Engineer: The surface in question is a helical face of a four helix bundle protein from Candidatus Uhrbacteria, and a nanobody covers it.

The target sequence is MFDFEKLVAYQKAKEVNQKIQKILIDKKINAFLRDQLYRASVSMVINIAEGTGKLSKQDRKNFYVISRGSVFECASLLELICDENIITNKELVNLKSNLEEVSRLLSGLINSFTK

The starting nanobody is QVQLQESGGGLVQPGGSLRLSCAASGSTSSILYEGWYRQPPGKQREWVATILVAGSTVYADSVKGRFAISRDNAKNTVYLQMNDLKPEDTAVYYCNAQTIYGLSWGQGTQVTVSS

In silico complex, binder last:
């Protein structure tokens, strides 16, 4: 079992990515927003895994910072999709709650390396 | 496969500016985000800056406020504008791209800041 599989942050990021992927499959989204959201969501997940594979603390921190940036991009893209009435406000609030949890977990990981 | 080519390195006085370019070719649609790393003489490679999928930027503390990363999607080129250069910025600068298949790296471009 890889070290990243044990991280709660990774597990939660995968869960929200699965929800986002389902939206990308089920909904008619313009090509630009669809591509941007797909890429941001994948980046959120893979950068957590990449961080756990690094030896240096600074490298690990850097990948977690990148992942957290991708979480914020996912949230903003979902807001734009909601503005186009593709998802409901209730769906948006639920997805943002999941993304906020991932962001908090990543912030904890990042802060563990700030010293 | 993604191929990356850096350019724009050179010799510059302290306080000067340089703009590095990183042109991407090949399977550029697989790119999630791009960034810059540097390797100072006799030291390990260190992260400098990253531009994310939707254009968000993140920086290492040592360059924040002095360096700016940007992307021209039409040219598949990422730039690093380096201002107020210091002798400690002397390094080989590498661009990279995170793709869905893994990381790609350029060959590097030398930046020398000498008094």
């Amino acid at each position: 079992m890889f070290d990243f599989e044990k991280l709660v942050a990774y597990q939660k990021a995968k869960e929200v990515n699965q929800k986002i992927q389902k939206i990308l499959i089920d909904k008619k989204i313009n090509a630009f927003l669809r591509d941007q959201l797909y890429r941001a969501s994948v980046s959120m997940v893979i950068n957590i895994a990449e961080g756990t594979g690094k030896l240096s603390k600074q490298d690990r921190k850097n990948f977690y910072v990148i992942s957290r940036g991708s979480v914020f991009e996912c949230a903003s893209l979902l807001e734009l999709i909601c503005d186009e009435n593709i998802i409901t406000n209730k769906e948006l609030v639920n997805l943002k709650s999941n993304l906020e949890e991932v962001s908090r977990l990543l912030s904890g990981l990042i802060n563990s390396f700030t010293k | 496969q993604v191929q990356l080519q850096e350019s724009g390195g050179g010799l510059v006085q302290p306080g000067g500016s340089l703009r590095l370019s990183c042109a991407a070719s090949g399977s550029t649609s697989s790119i999630l985000y791009e960034g810059w790393y540097r390797q100072p003489p006799g030291k390990q490679r260190e992260w400098v800056a990253t531009i994310l999928v939707a254009g968000s930027t993140v920086y290492a503390d040592s360059v924040k406020g002095r360096f700016a990363i940007s992307r021209d999607n039409a040219k598949n080129t990422v730039y690093l504008q380096m201002n107020d250069l210091k002798p400690e910025d002397t390094a080989v600068y590498y661009c990279n791209a995170q793709t869905i298949y893994g990381l790609s790296w350029g060959q590097g471009t030398q930046v020398t800041v000498s008094s």

How do they meet?

Analyst: Numbering sequentially along each chain, the binder's CDR1 lies against target R39 and N47, CDR2 runs from Q36 across to I66 and E73, and CDR3 reaches I46. Every structure and binding effect here is computed rather than measured.

Engineer: Take the mutations L32F and L52H together. Binder L32 rests on target R39, and L52 on target G69 and E73. How does predicted affinity change?

Analyst: It falls sharply, and the variant has no reliable pose. Either ring may be too bulky, but the pair doesn't reveal which.

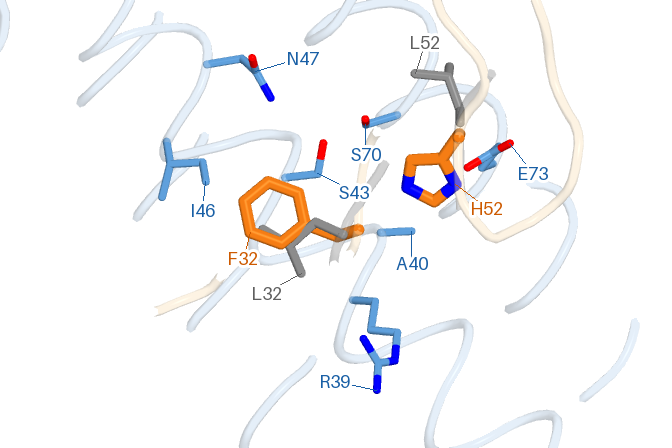
L32F and L52H overlaid on the earlier pose near R39, S43 and E73, with old side chains gray, new ones orange and target residues blue. The close-ups each come from a single predicted structure, whose polar contacts are dashed; the text follows the consensus of the predictions, so the two can differ.

Engineer: Rate L32G with Y33I. Binder Y33 hydrogen-bonds to target N47 and packs against it and I66.

Analyst: Neutral, the prediction suggests. G32 only grazes R39, and I33 grazes S43 and N47. Binder S29 loses its backbone bond to R39, while binder Q98 trades packing on I46 for a hydrogen bond to N47, which may partly compensate. Neither mutation is kept.

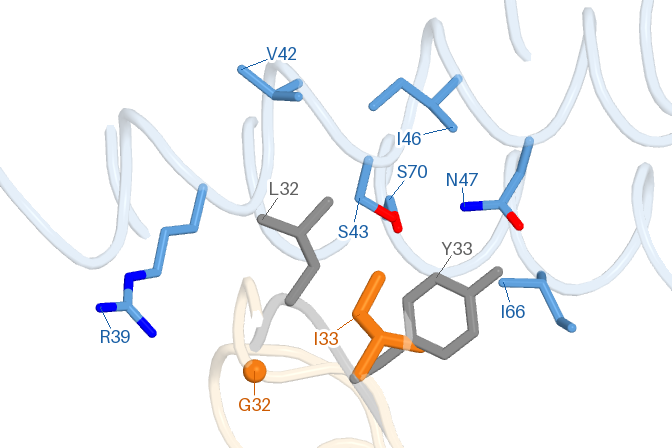
L32G and Y33I near target R39, S43, N47 and I66.

Engineer: Binder S56 packs against target E73 and bonds to it through both backbone and side chain. How does S56H affect recognition?

Analyst: Predicted recognition looks essentially the same. Histidine keeps the backbone bond and packs on G69 and E73, perhaps offsetting the lost hydroxyl bond. The starting sequence remains the working design.

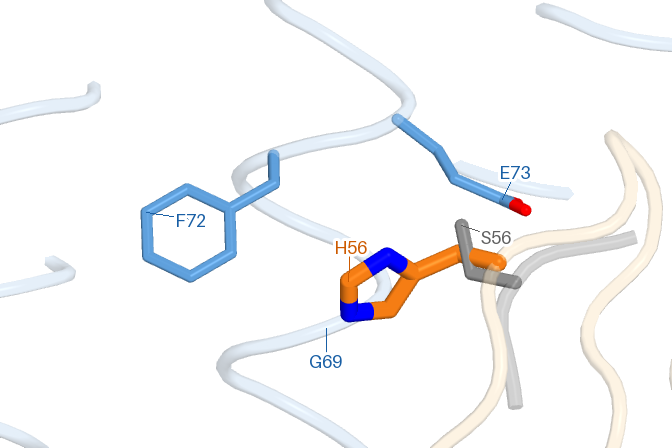
S56H near target G69, F72 and E73.

Engineer: What does L52N alone do to affinity, replacing the leucine over target G69 and E73?

Analyst: Predicted affinity drops steeply, with no dependable pose. Glycine leaves an open patch on a helix, and leucine probably covers it better than a polar amide can.

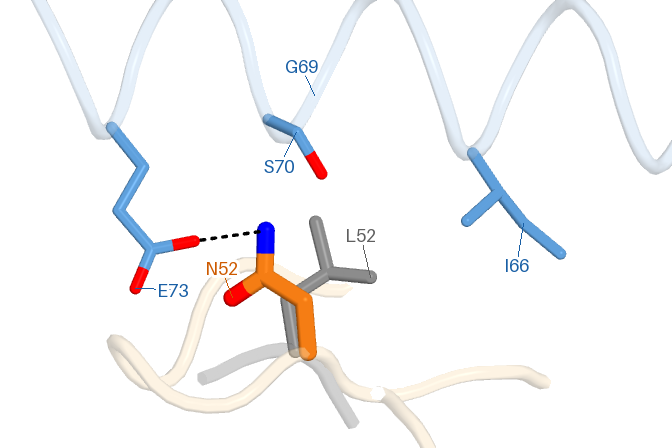
L52N near target I66, G69, S70 and E73.

Engineer: How would you rate I31Y with T50V? Binder I31 bonds to target R39 through its backbone, and T50 leans on target I66.

Analyst: Most likely neutral for predicted binding, so neither is adopted. Both contacts survive, though Q98 slips off I46. A backbone bond needs no particular side chain, and valine has much the shape of threonine.

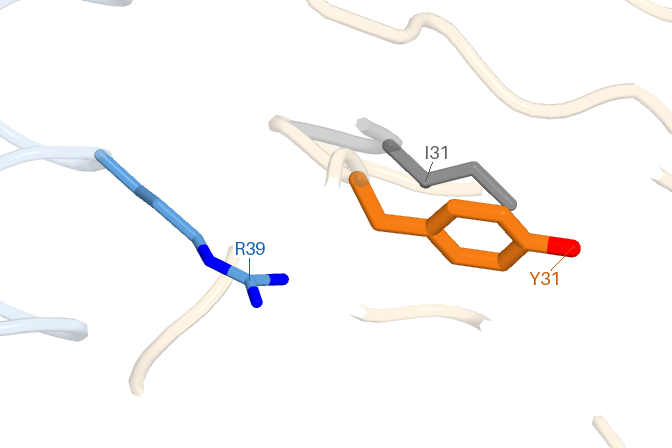
I31Y beside target R39.

Engineer: Binder A54 packs on target E73 and makes a backbone bond to it, while L103 has no steady contact. What happens to recognition with A54S and L103I?

Analyst: It suffers badly in the prediction, and no convincing pose emerges. A hydroxyl might disturb the loop around E73, but this variant can't separate the mutations.

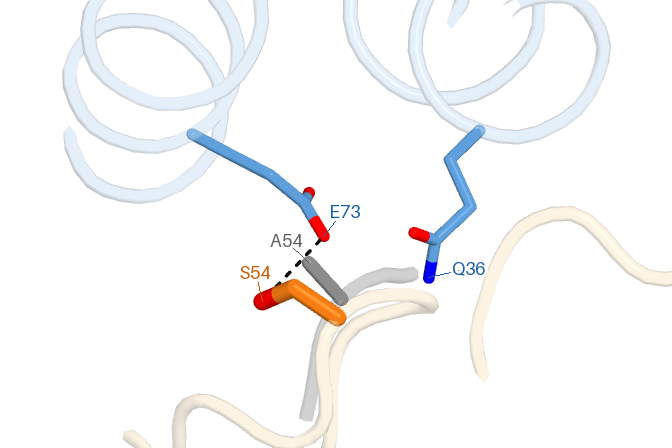
A54S near target Q36 and E73.

Engineer: Next are I31L, at the backbone contact with target R39, and L52I, over G69 and E73. Where does affinity go?

Analyst: Predicted affinity falls a long way, and the pose becomes uncertain. I suspect L52I, since branching close to the backbone could spoil the fit, but it isn't tested alone.

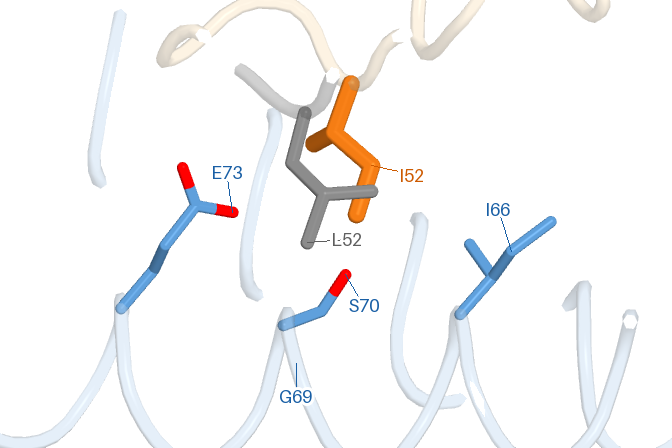
L52I near target I66, G69, S70 and E73.

Engineer: Rate A54G with S56N. Both original residues pack against target E73 and bond to it.

Analyst: Very harmful, by the prediction, with no trustworthy pose. Glycine could loosen the loop, or asparagine could fit poorly against the carboxylate.

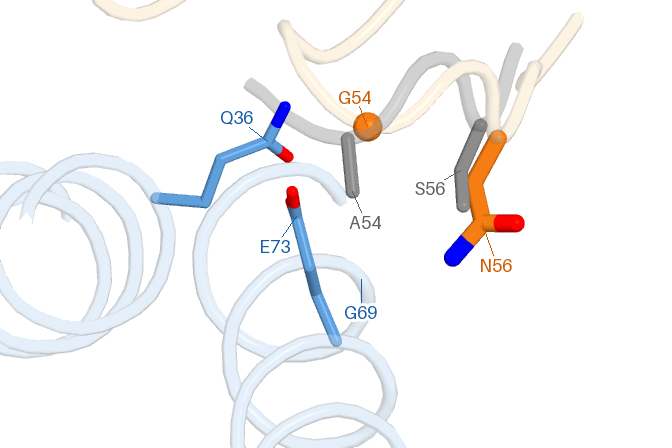
A54G and S56N near target Q36, G69 and E73.

Engineer: How does I31V, again at the backbone bond to target R39, affect recognition?

Analyst: Modelled recognition is about the same, and isoleucine stays. Valine keeps the bond, suggesting that this side chain contributes little directly.

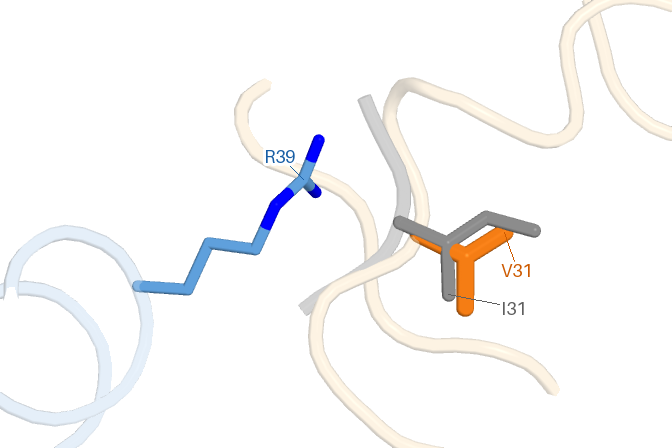
I31V beside target R39.

Engineer: Binder S29 has a backbone bond to target R39, and S30 just brushes it. How does affinity respond to S29D with S30Y?

Analyst: Predicted affinity falls, and the pose is unreliable. An aspartate near arginine sounds attractive, but either replacement might reshape the loop that presents the backbone.

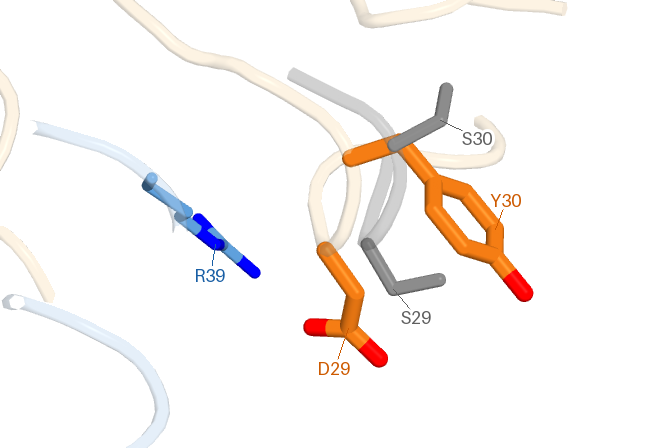
S29D and S30Y beside target R39.

Engineer: What's your rating of L32R with Q98L? The leucine lies on target R39, the glutamine on target I46.

Analyst: Strongly harmful, the prediction says, with no settled pose. Arginine beside R39 could be repelled, and leucine removes a polar tip at 98, but their effects are entangled.

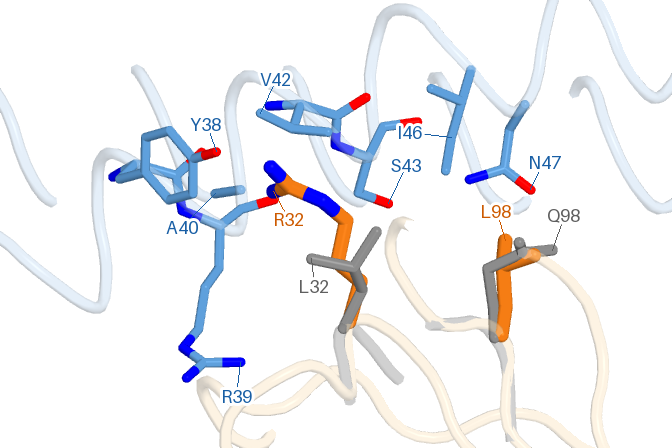
L32R and Q98L overlaid on the earlier pose near target R39, V42, I46 and N47.

Engineer: Binder G55 makes a backbone bond to target E73, and Q98 packs on I46. What do G55A and Q98R do for recognition?

Analyst: Predicted recognition improves, and both enter the working design. A55 keeps the backbone bond. R98 still lies along I46 and adds a salt bridge to target E50. That is a plausible source of the gain, though alanine may also steady CDR2.

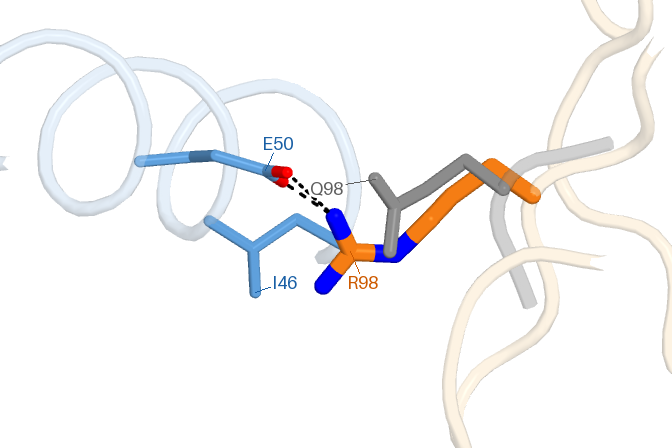
Q98R near target I46 and E50.

Engineer: And affinity with R98Y, replacing the arginine that touches target I46 and pairs with E50?

Analyst: Predicted affinity falls sharply. Tyrosine packs on both residues and hydrogen-bonds to E50, but it carries no charge. I infer that pairing charges matters more here than simply making contact.

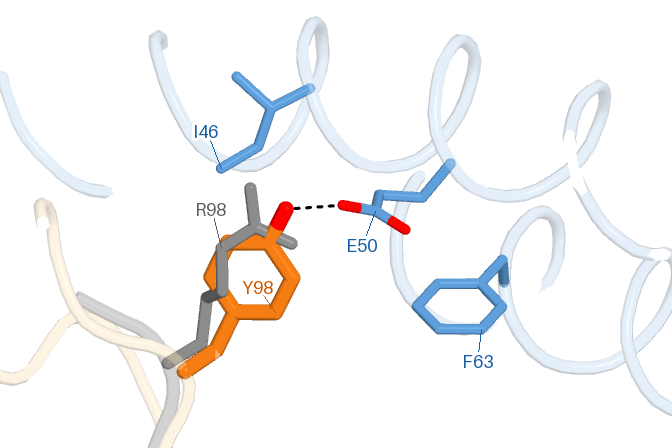
R98Y near target I46, E50 and F63.

Engineer: Rate L52R, at the leucine covering target G69 and E73.

Analyst: Most likely very harmful, as the prediction gives no credible pose. Despite the nearby glutamate, the spot seems to need leucine's nonpolar shape, which would fit the results with histidine, asparagine and isoleucine too.

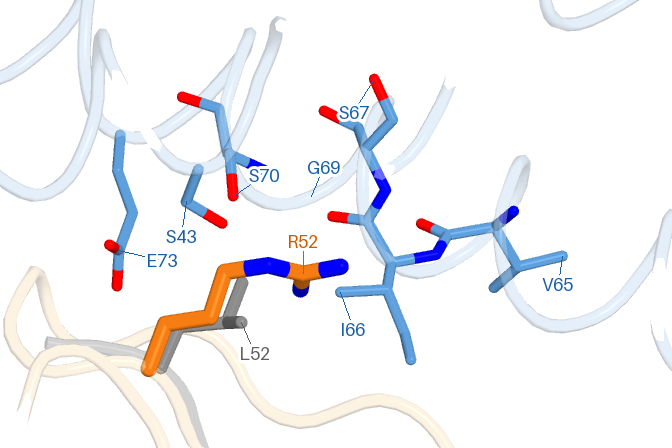
L52R overlaid on the earlier pose near target I66, G69, S70 and E73.

Engineer: How is recognition with L32N alone, where the leucine packs on target R39?

Analyst: Predicted recognition suffers greatly, and the pose is no longer dependable. An amide may be costly against the nonpolar stem of R39. Glycine is tolerated here alongside Y33I, so lost packing alone is unlikely to explain it.

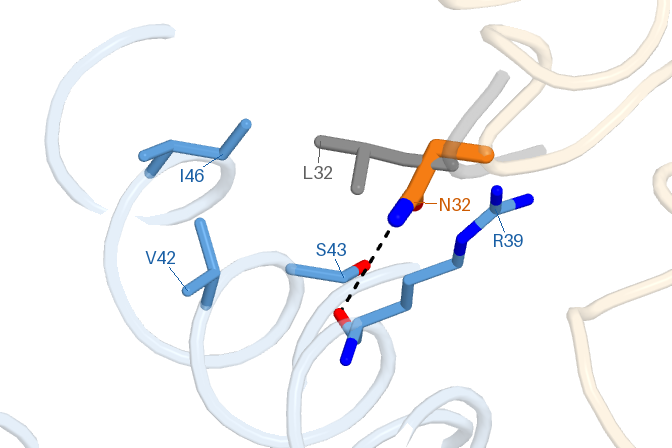
L32N near target R39, V42, S43 and I46.

Engineer: Binder I31 has its backbone bond to target R39, and G102 makes no steady contact. How do I31S and G102E change affinity?

Analyst: Predicted affinity rises, and both are carried forward. S31 keeps the bond, E102 still has no lasting contact, and binder I100 now packs on target Y38. The loops may settle differently, but neither mutation can be credited alone.

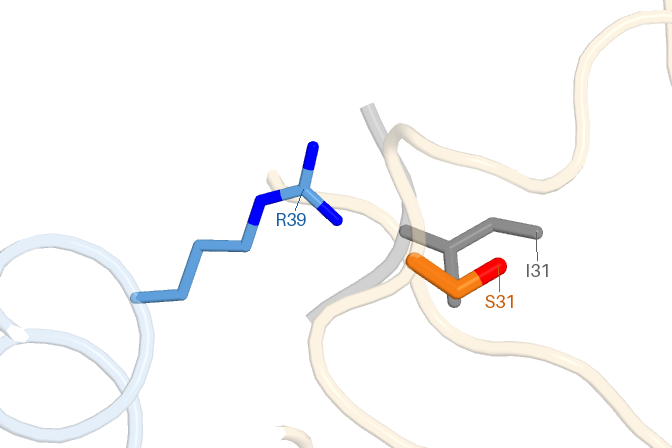
I31S beside target R39.

Engineer: In the working design, binder V53 packs on target Q36, R39 and A40, with backbone bonds to Q36 and E73. Your rating of V53A?

Analyst: Beneficial, by the prediction, and it is kept. Alanine retains the packing on R39 and the bond to E73 while giving up Q36 and A40. The lost contacts don't explain a gain, but a smaller side chain may let CDR2 sit more comfortably.

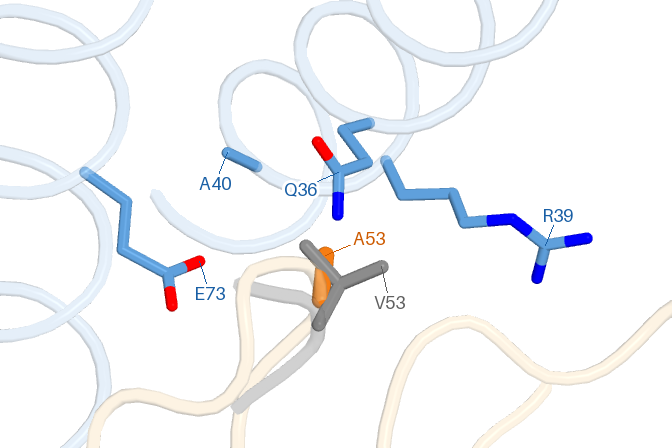
V53A near target Q36, R39, A40 and E73.

Engineer: What about recognition with Y33L and A53V? Binder Y33 packs on target S43, N47 and I66 and bonds to N47, while A53 touches R39 and bonds to E73.

Analyst: It suffers severely in the prediction, with no reliable pose. The previous working design holds its pose with V53, which points to Y33L. Yet isoleucine is tolerated at 33 alongside L32G, so the need for tyrosine probably depends on its surroundings.

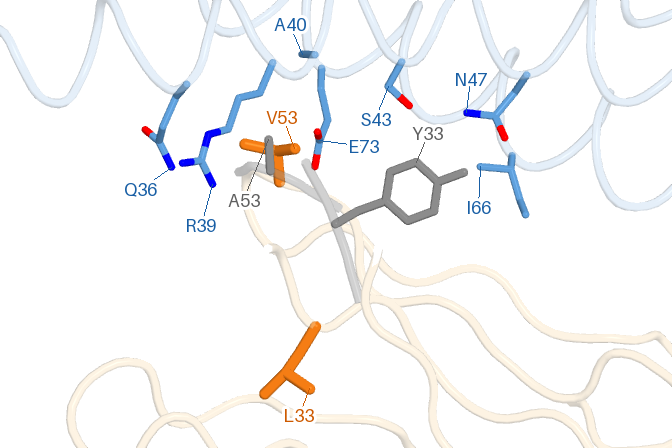
Y33L and A53V near target Q36, R39, N47, I66 and E73.

Engineer: Now pair A53V with L103I. The alanine meets target R39 and E73, and the leucine has no steady partner. How does affinity move?

Analyst: Predicted affinity falls. V53 regains Q36 and A40 but lacks the bond to E73, and I103 only skims target E50. That agrees with a preference for alanine at 53, although L103I may contribute.

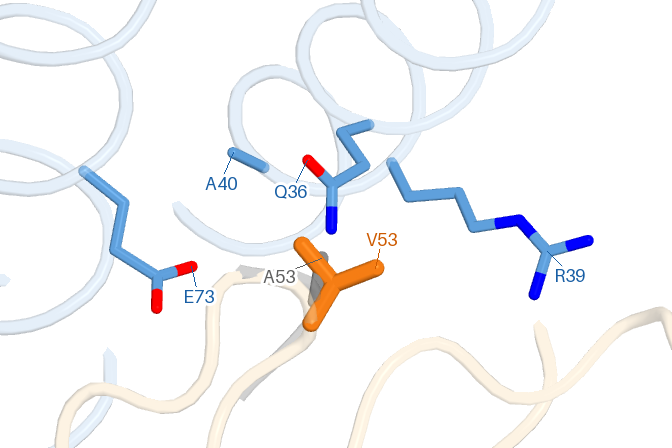
A53V near target Q36, R39, A40 and E73.

Engineer: Which design comes out best overall?

Analyst: The one carrying I31S, V53A, G55A, Q98R and G102E. Its predicted binding is far better than that of the start, and its modelled interface is confident.

Its sequence is QVQLQESGGGLVQPGGSLRLSCAASGSTSSSLYEGWYRQPPGKQREWVATILAAASTVYADSVKGRFAISRDNAKNTVYLQMNDLKPEDTAVYYCNARTIYELSWGQGTQVTVSS

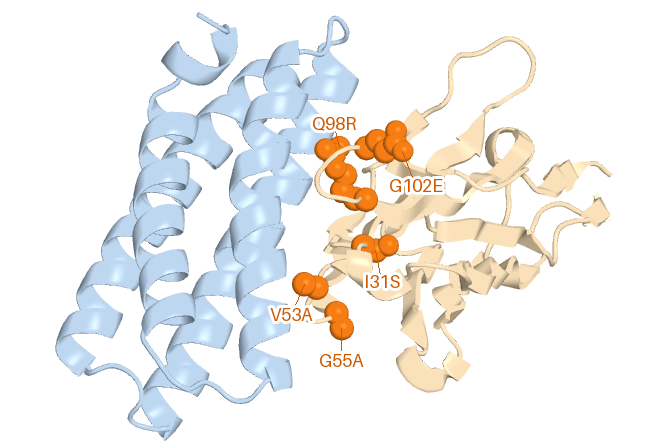
The final complex, with the target pale blue, the binder pale orange and the side chains that differ from the start as orange spheres.

Engineer: So what does this target want from a binder?

Analyst: The predictions favor a compact CDR2 around target E73, with backbone bonds from binder A53, A54, A55 and S56, and with leucine at 52 covering G69. Target R39 takes backbone bonds from binder S29 and S31 and nonpolar packing from L32, while the side chain at 31 can vary. At 98 they favor arginine, long enough to lie along target I46 and charged to pair with E50.

Binder Y33 bonds to target N47 and joins W47, T50 and V58 around target I66. Binder D61 also forms a salt bridge with target K61, though no variant tests it.

The predictions argue against replacing L52, putting asparagine at 32, or exchanging R98 for tyrosine, and they prefer alanine to valine at 53. Changes at 29, 30 and 54, and leucine at 33, also call for caution, though that evidence comes from paired mutations.